# Side-chain swaps in a minibinder against a Wickerhamomyces Roadblock/LAMTOR2 domain-containing protein

Target sequence: MLHSKNIEDVLVQGLRPVRTTSKSLLAISLITPTGAPLSSHISSQYEGDITTTKLRMFSLLAMNSYINEHGDDQEDGEEGVDDDDDVLAVEVEDYMLYLKRIKGTKFSVVLITEKDYPVGVIRLKMKNLSEAFEELSKFEYVADQ

Starting binder sequence: NEIKELKLLYRKIAIIYQVLQDDPGDEDLIAILRRLMRRMRKELKEAPDTKEVKKLKKLFKKLEKKIEKLLEENQ

Co-folded model of the target and the binder:
Amino acid sequence: MLHSKNIEDVLVQGLRPVRTTSKSLLAISLITPTGAPLSSHISSQYEGDITTTKLRMFSLLAMNSYINEHGDDQEDGEEGVDDDDDVLAVEVEDYMLYLKRIKGTKFSVVLITEKDYPVGVIRLKMKNLSEAFEELSKFEYVADQ
Amino acid sequence: NEIKELKLLYRKIAIIYQVLQDDPGDEDLIAILRRLMRRMRKELKEAPDTKEVKKLKKLFKKLEKKIEKLLEENQ
């Protein structure tokens, strides 16, 4: 079973800024099929603005939007599909929420950004995050159904 | 489509209410909730008066009462 530190390191790396934009990445979370956060990281610049409660709200809203986009309320919990461009985007107030299912798992990554963050950068980050978590999942046993 | 969008907005409001039940003093979430409730009221008023919209109006009215009670208890 992999240590939770490895999961957190991947989240922290995913939140690192890039030179191509002045827009910010605020927070990142690994979530269950029900939208519950398993692990999260909030950018140090936004720790006063993004509370744990607010992050829980973002995760639930993103997961709810994902379920509704894919048809029926009864289809959640399926393994992630192999589609590099399947990044869901949800607007909430002055934020964007991006969700991607992790290939071969029931988990998802949610990334919270400022509006107008370059989508191409988001897609690349989400692809890299999904690949990193897919590798971690090969060494982790999860006792759930 | 129009009813689908209304249902999605209702669901967003319900989710934020659920989160606020665990942390009812979060002013940012309260502000977001109030803005979405105003949008929901406006969109329901403008929507066609179908059976589905009437049902959603009743559901939202019940949710709205729960939200106002929560907010009043935590002033």

Every structure and effect on binding described here comes from computation rather than experiment.

## Leu8→His

Leu8→His, in the binder's first helix, leaves predicted binding essentially unchanged, and the starting design is kept. Neither version settles convincingly on the target, so there are no reliable contacts to compare.

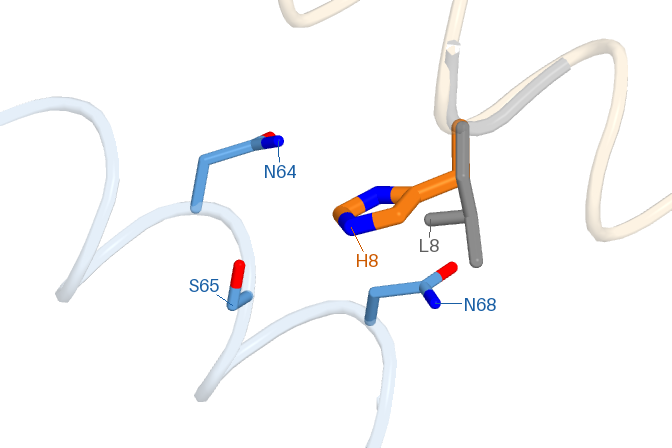
Leu8→His near target Asn64, Ser65 and Asn68, with the old side chain gray, the new one orange and target residues blue. The close-ups each come from a single predicted structure, whose polar contacts are dashed; the discussion ignores those that don't recur across predictions.

## Gln18→Met

With Gln18→Met, also in the first helix, the design ranks lower than the start. A polar amide becomes a hydrophobic thioether, but the binder's placement remains too uncertain to explain the drop.

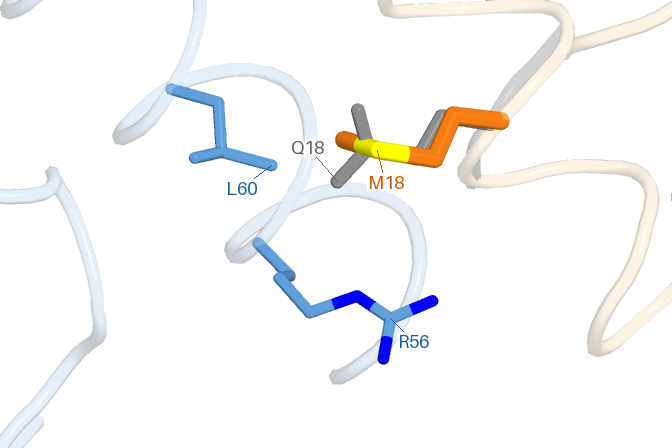
Gln18→Met with target Arg56 and Leu60.

## Val19→Ser

Val19→Ser gives weaker predicted binding. Serine is less hydrophobic than valine and could bury less surface from the first helix, although neither model is dependable enough to show this.

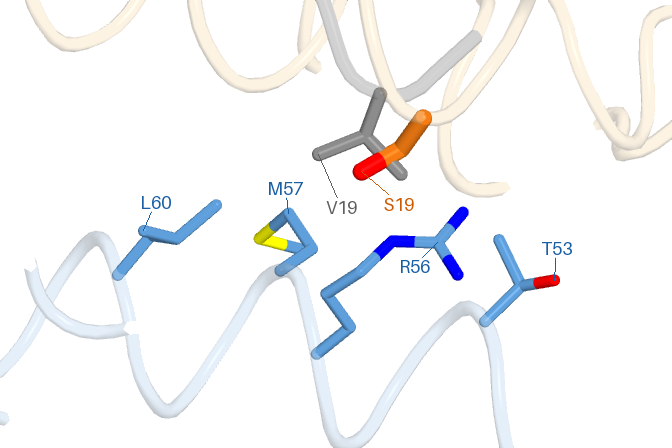
Val19→Ser with target Thr53, Arg56, Met57 and Leu60.

## Asp23→Ser/Ile32→Lys

The pair Asp23→Ser/Ile32→Lys underperforms the start in silico. It removes a negative charge from a binder loop and adds a positive one to the second helix. The binding mode stays unresolved, and neither swap can be blamed individually.

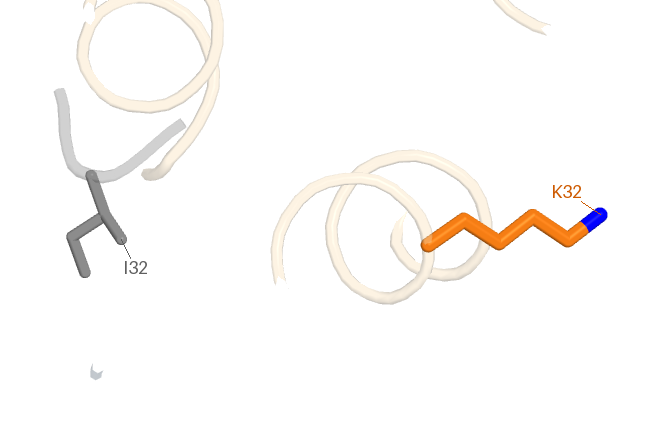
Ile32→Lys, with the old binder laid onto the new pose and no target residue close enough to draw.

## Asp28→Lys

Asp28→Lys reverses a charge on the binder's second helix, and predicted affinity is lower. With no trustworthy complex before or after, the cause is unclear, and the start remains the best design so far.

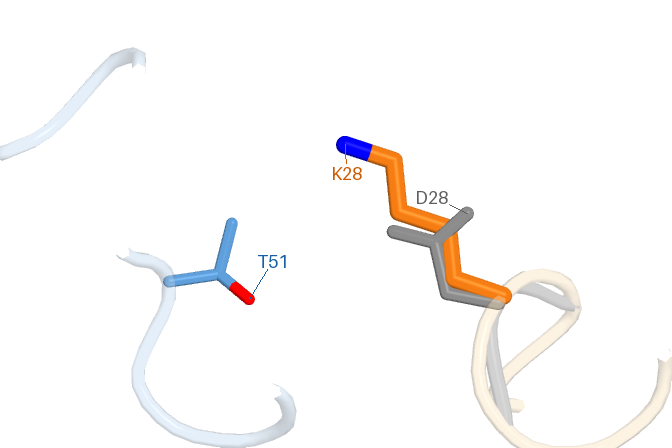
Asp28→Lys near target Thr51, with the old binder laid onto the new pose.

## Leu36→Phe

Leu36→Phe, further along the second helix, ranks higher and becomes the best design so far. The binder now adopts a well-defined position, with Phe36 against Val92 on a target strand. The broad aromatic ring plausibly covers this hydrophobic side chain better than leucine can.

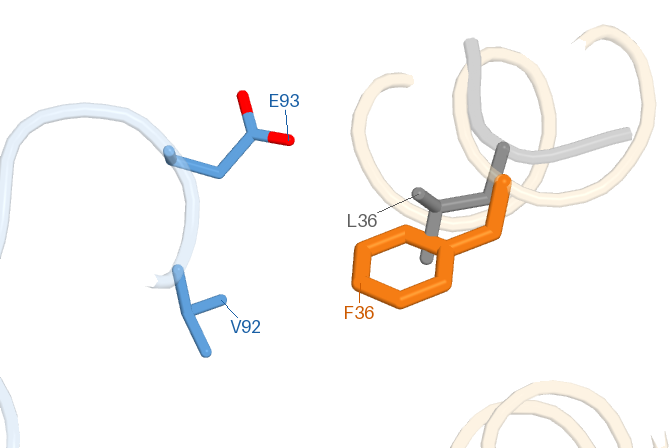
Leu36→Phe with target Val92 and Glu93.

## Val19→Glu/Phe36→Tyr

Predicted binding is much weaker with Val19→Glu/Phe36→Tyr. Previously, binder Val19 rested against target Met57 and Phe36 against Val92; now the binder has no clear placement. Both swaps bring polar groups to hydrophobic contacts, so either could be responsible.

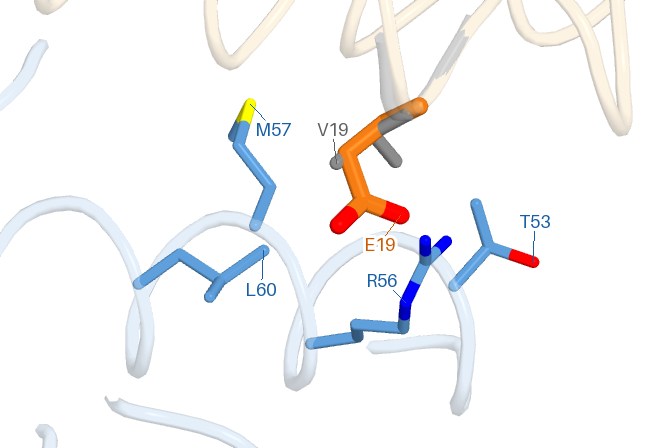
Val19→Glu with target Thr53, Arg56, Met57 and Leu60, the variant laid onto the earlier design's pose.

## Leu8→Phe

Leu8→Phe ranks lower than the best design so far. Binder Leu8 lies against Asn68 on a target helix, and the phenylalanine reaches Ser65 as well. The broader contact does not help, perhaps because these polar neighbours offer little to a large nonpolar ring.

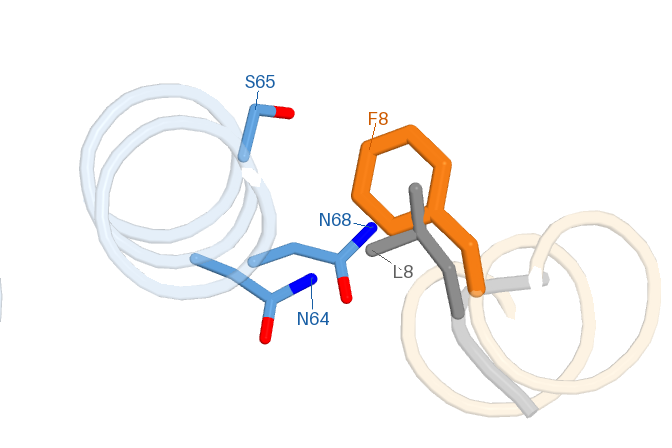
Leu8→Phe with target Asn64, Ser65 and Asn68.

## Arg35→Ser

Arg35→Ser sharply lowers predicted affinity. From the binder's second helix, Arg35 forms a salt bridge with Glu93 in a target loop. Serine has neither the charge nor the reach to replace it, which may be why the modelled complex becomes unreliable.

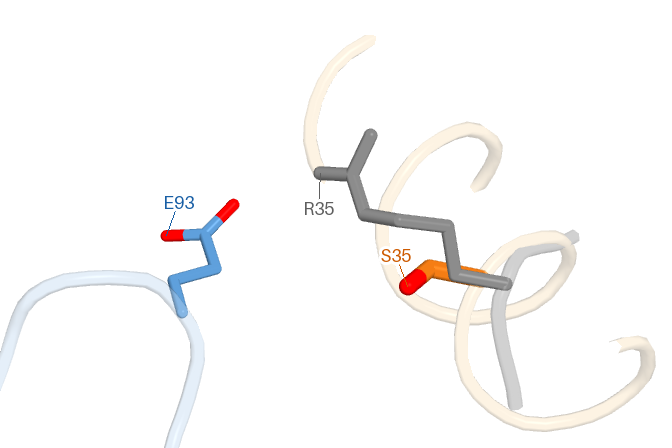
Arg35→Ser with target Glu93.

## Arg35→Val

Arg35→Val likewise ranks far lower, again leaving the binder's position uncertain. Since a polar and a hydrophobic replacement fare alike, the likely common cause is the lost pairing with target Glu93. Arg35 is retained.

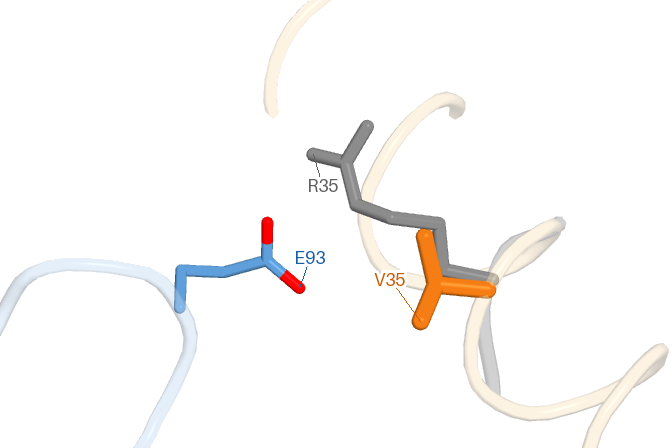
Arg35→Val with target Glu93, the variant laid onto the earlier design's pose.

## Arg11→Gln/Leu29→Ile

Arg11→Gln/Leu29→Ile outperforms the Phe36 design by a wide margin in silico, and both swaps are carried forward. On the binder's first helix, Arg11 only grazed target Asn64, whereas Gln11 hydrogen-bonds to Asn64 and Asn68. An amide can both donate and accept hydrogen bonds, which suits asparagine partners.

On the second helix, Leu29 met target Lys54 and Met57, while Ile29 meets Thr53 and Met57. Its different branching may fit this surface better, but the gain cannot be divided between the two swaps.

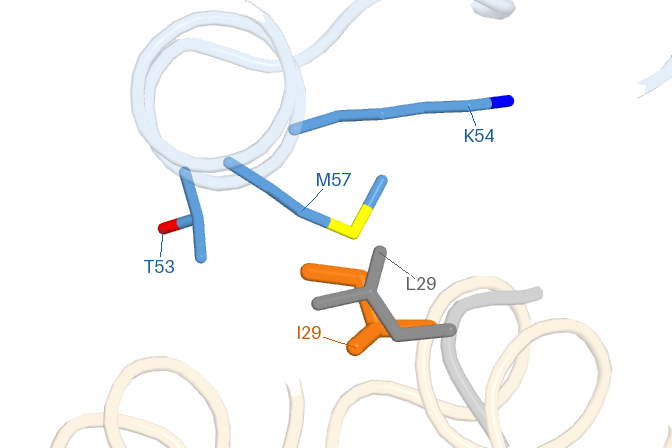
Leu29→Ile with target Thr53, Lys54 and Met57.

## Phe36→Leu

Reverting with Phe36→Leu weakens predicted binding. Leucine keeps no consistent contact with the target, and a new hydrogen bond from binder Asp23 to target Thr53 does not compensate. The ring's contact with Val92 thus appears to matter in this background too.

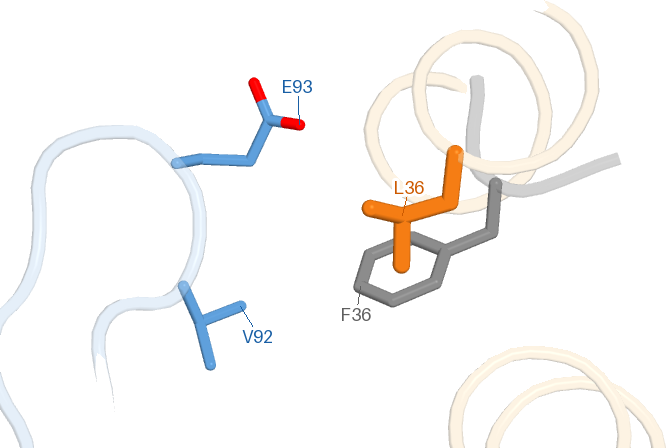
Phe36→Leu with target Val92 and Glu93.

## Gln11→Gly

Gln11→Gly ranks lower. The binder loses this position's hydrogen bonds to target Asn64 and Asn68, and glycine makes no lasting contact in their place. The result suggests that the amide contributes, though glycine may also loosen the helix.

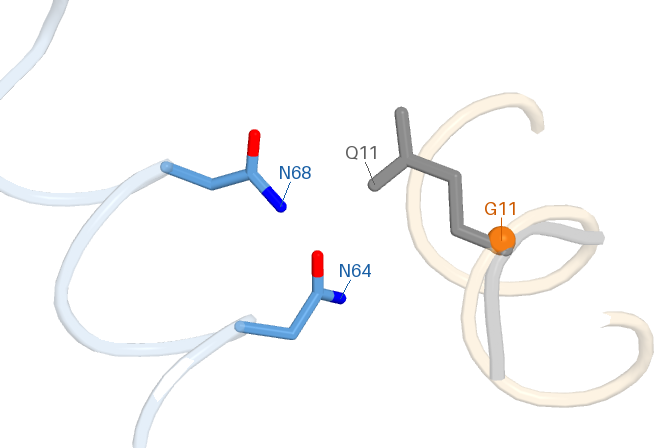
Gln11→Gly with target Asn64 and Asn68.

## Ile32→Asn

Predicted affinity is far lower after Ile32→Asn. Binder Ile32 sits against target Glu93; the asparagine touches both Met57 and Glu93 and hydrogen-bonds to the latter. Elsewhere, binder Lys12 gains a hydrogen bond to target Ser65, but the Arg35–Glu93 salt bridge disappears. The new bonds seem a poor exchange for that bridge and a hydrophobic side chain.

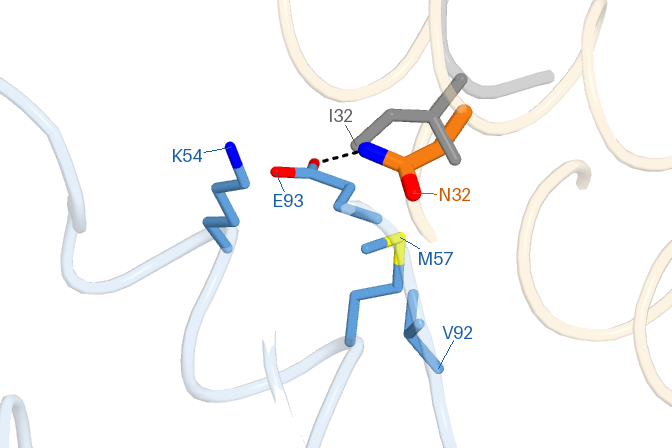
Ile32→Asn with target Lys54, Met57, Val92 and Glu93.

## Ile29→Gln

Ile29→Gln underperforms heavily in silico. Binder Ile29 had nestled against target Thr53 and Met57, and with glutamine no convincing binding mode remains. A flexible, polar side chain is probably ill suited to covering the methionine.

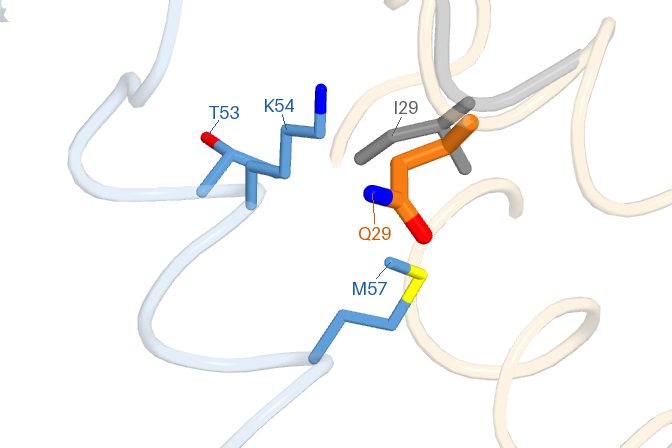
Ile29→Gln with target Thr53, Lys54 and Met57, the variant laid onto the earlier design's pose.

## Ile29→Phe

Ile29→Phe also makes predicted binding much weaker and leaves the complex poorly defined. Hydrophobicity alone is therefore not enough. Taken with the glutamine result, this suggests that the site beside target Thr53 and Met57 prefers a compact aliphatic group.

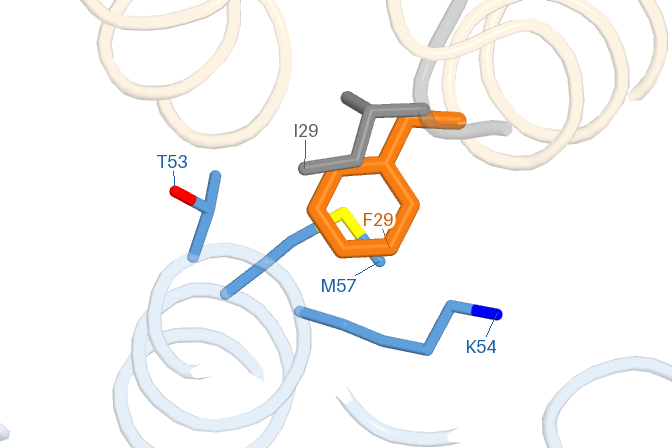
Ile29→Phe with target Thr53, Lys54 and Met57.

## Phe36→Arg

With Phe36→Arg, the design ranks lower. Binder residue 36 gives up its contact with target Val92 for a salt bridge to Glu93. That glutamate already has a partner in Arg35, so a second positive charge may add less than the ring did.

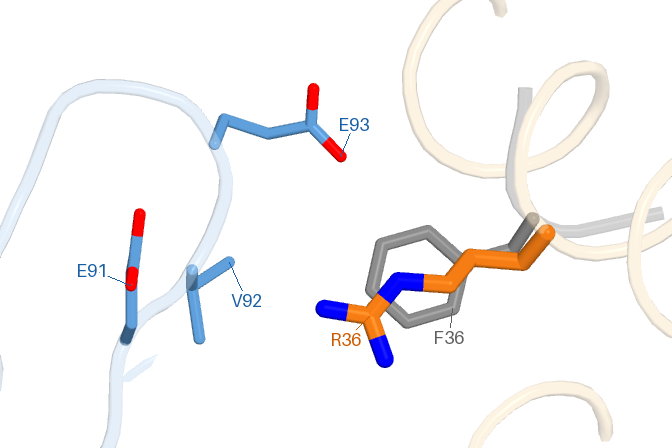
Phe36→Arg with target Glu91, Val92 and Glu93.

## Asp28→His/Ile32→His

Asp28→His/Ile32→His brings a steep fall in predicted affinity. Before the swaps, binder Asp28 forms a salt bridge with target Lys54 and Ile32 leans on Glu93; afterwards, the binder cannot be placed reliably. Losing the negative charge, the aliphatic contact or both could account for this.

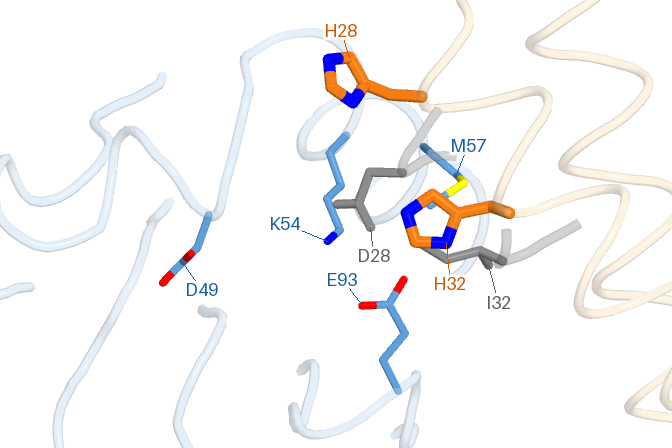
Asp28→His/Ile32→His with target Asp49, Lys54, Met57 and Glu93.

## Lys12→Asn

Lys12→Asn, on the binder's first helix, strengthens predicted binding and is kept. Asn12 preserves the lysine's contact with target Leu61 and adds a hydrogen bond to Asn64, while binder Gln11 loses its own bond to that residue. The shorter, neutral amide may be better placed for Asn64, and it removes a charge from beside a leucine.

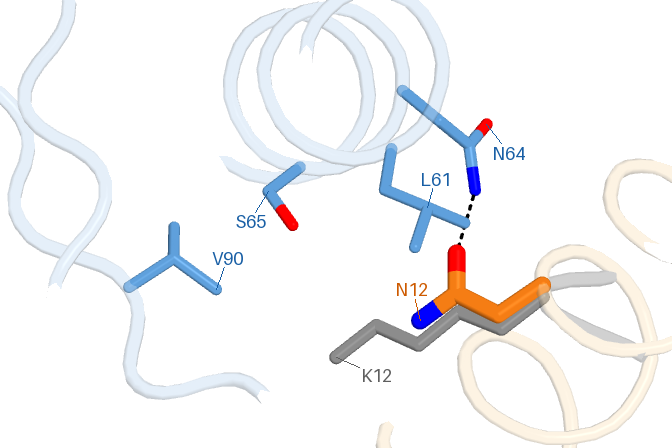
Lys12→Asn with target Leu61, Asn64, Ser65 and Val90.

## The overall best design

The best design carries Arg11→Gln/Lys12→Asn/Leu29→Ile/Leu36→Phe. It ranks far higher than the start, and its interface is predicted with confidence.

Final binder sequence: NEIKELKLLYQNIAIIYQVLQDDPGDEDIIAILRRFMRRMRKELKEAPDTKEVKKLKKLFKKLEKKIEKLLEENQ

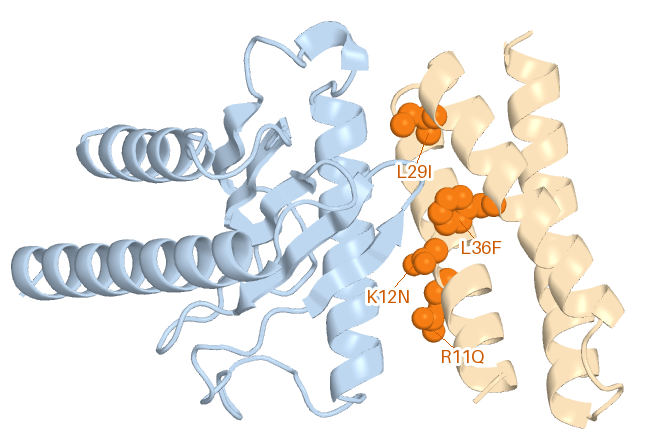
The final complex, with the target pale blue, the binder pale orange and side chains that differ from the start as orange spheres.

## What the target wants from a binder

The predictions favor a hydrophobic centre over the target's helical residues Met57, Leu60 and Leu61. Binder Ile16, Val19, Ile29 and Ile32 surround Met57, while Ile15 covers Leu60 and Leu61; Ile15 and Ile16 were never varied. Position 29 does best with a compact aliphatic side chain, and designs with polar residues at 19 or 32 all rank lower, though several carry a second swap. At 36, phenylalanine against target Val92 is preferred to leucine or arginine.

Around this centre, the models favor complementary charges: binder Arg35 with target Glu93, Asp28 with Lys54, and Asp22 with Arg56. The evidence is strongest for Arg35, and Asp22 is untested.

Near target Asn64 and Asn68, neutral amides are favored at binder positions 11 and 12, with Asn12 supplying the hydrogen bond to Asn64 in the final model. Binder Leu8 lies against both asparagines, and Lys4 hydrogen-bonds to the backbone of Asn68.

The predictions argue against phenylalanine at 8 or 29, glutamine at 29, glycine at 11, and any swap that sacrifices the Arg35–Glu93 bridge, even one that gains hydrogen bonds.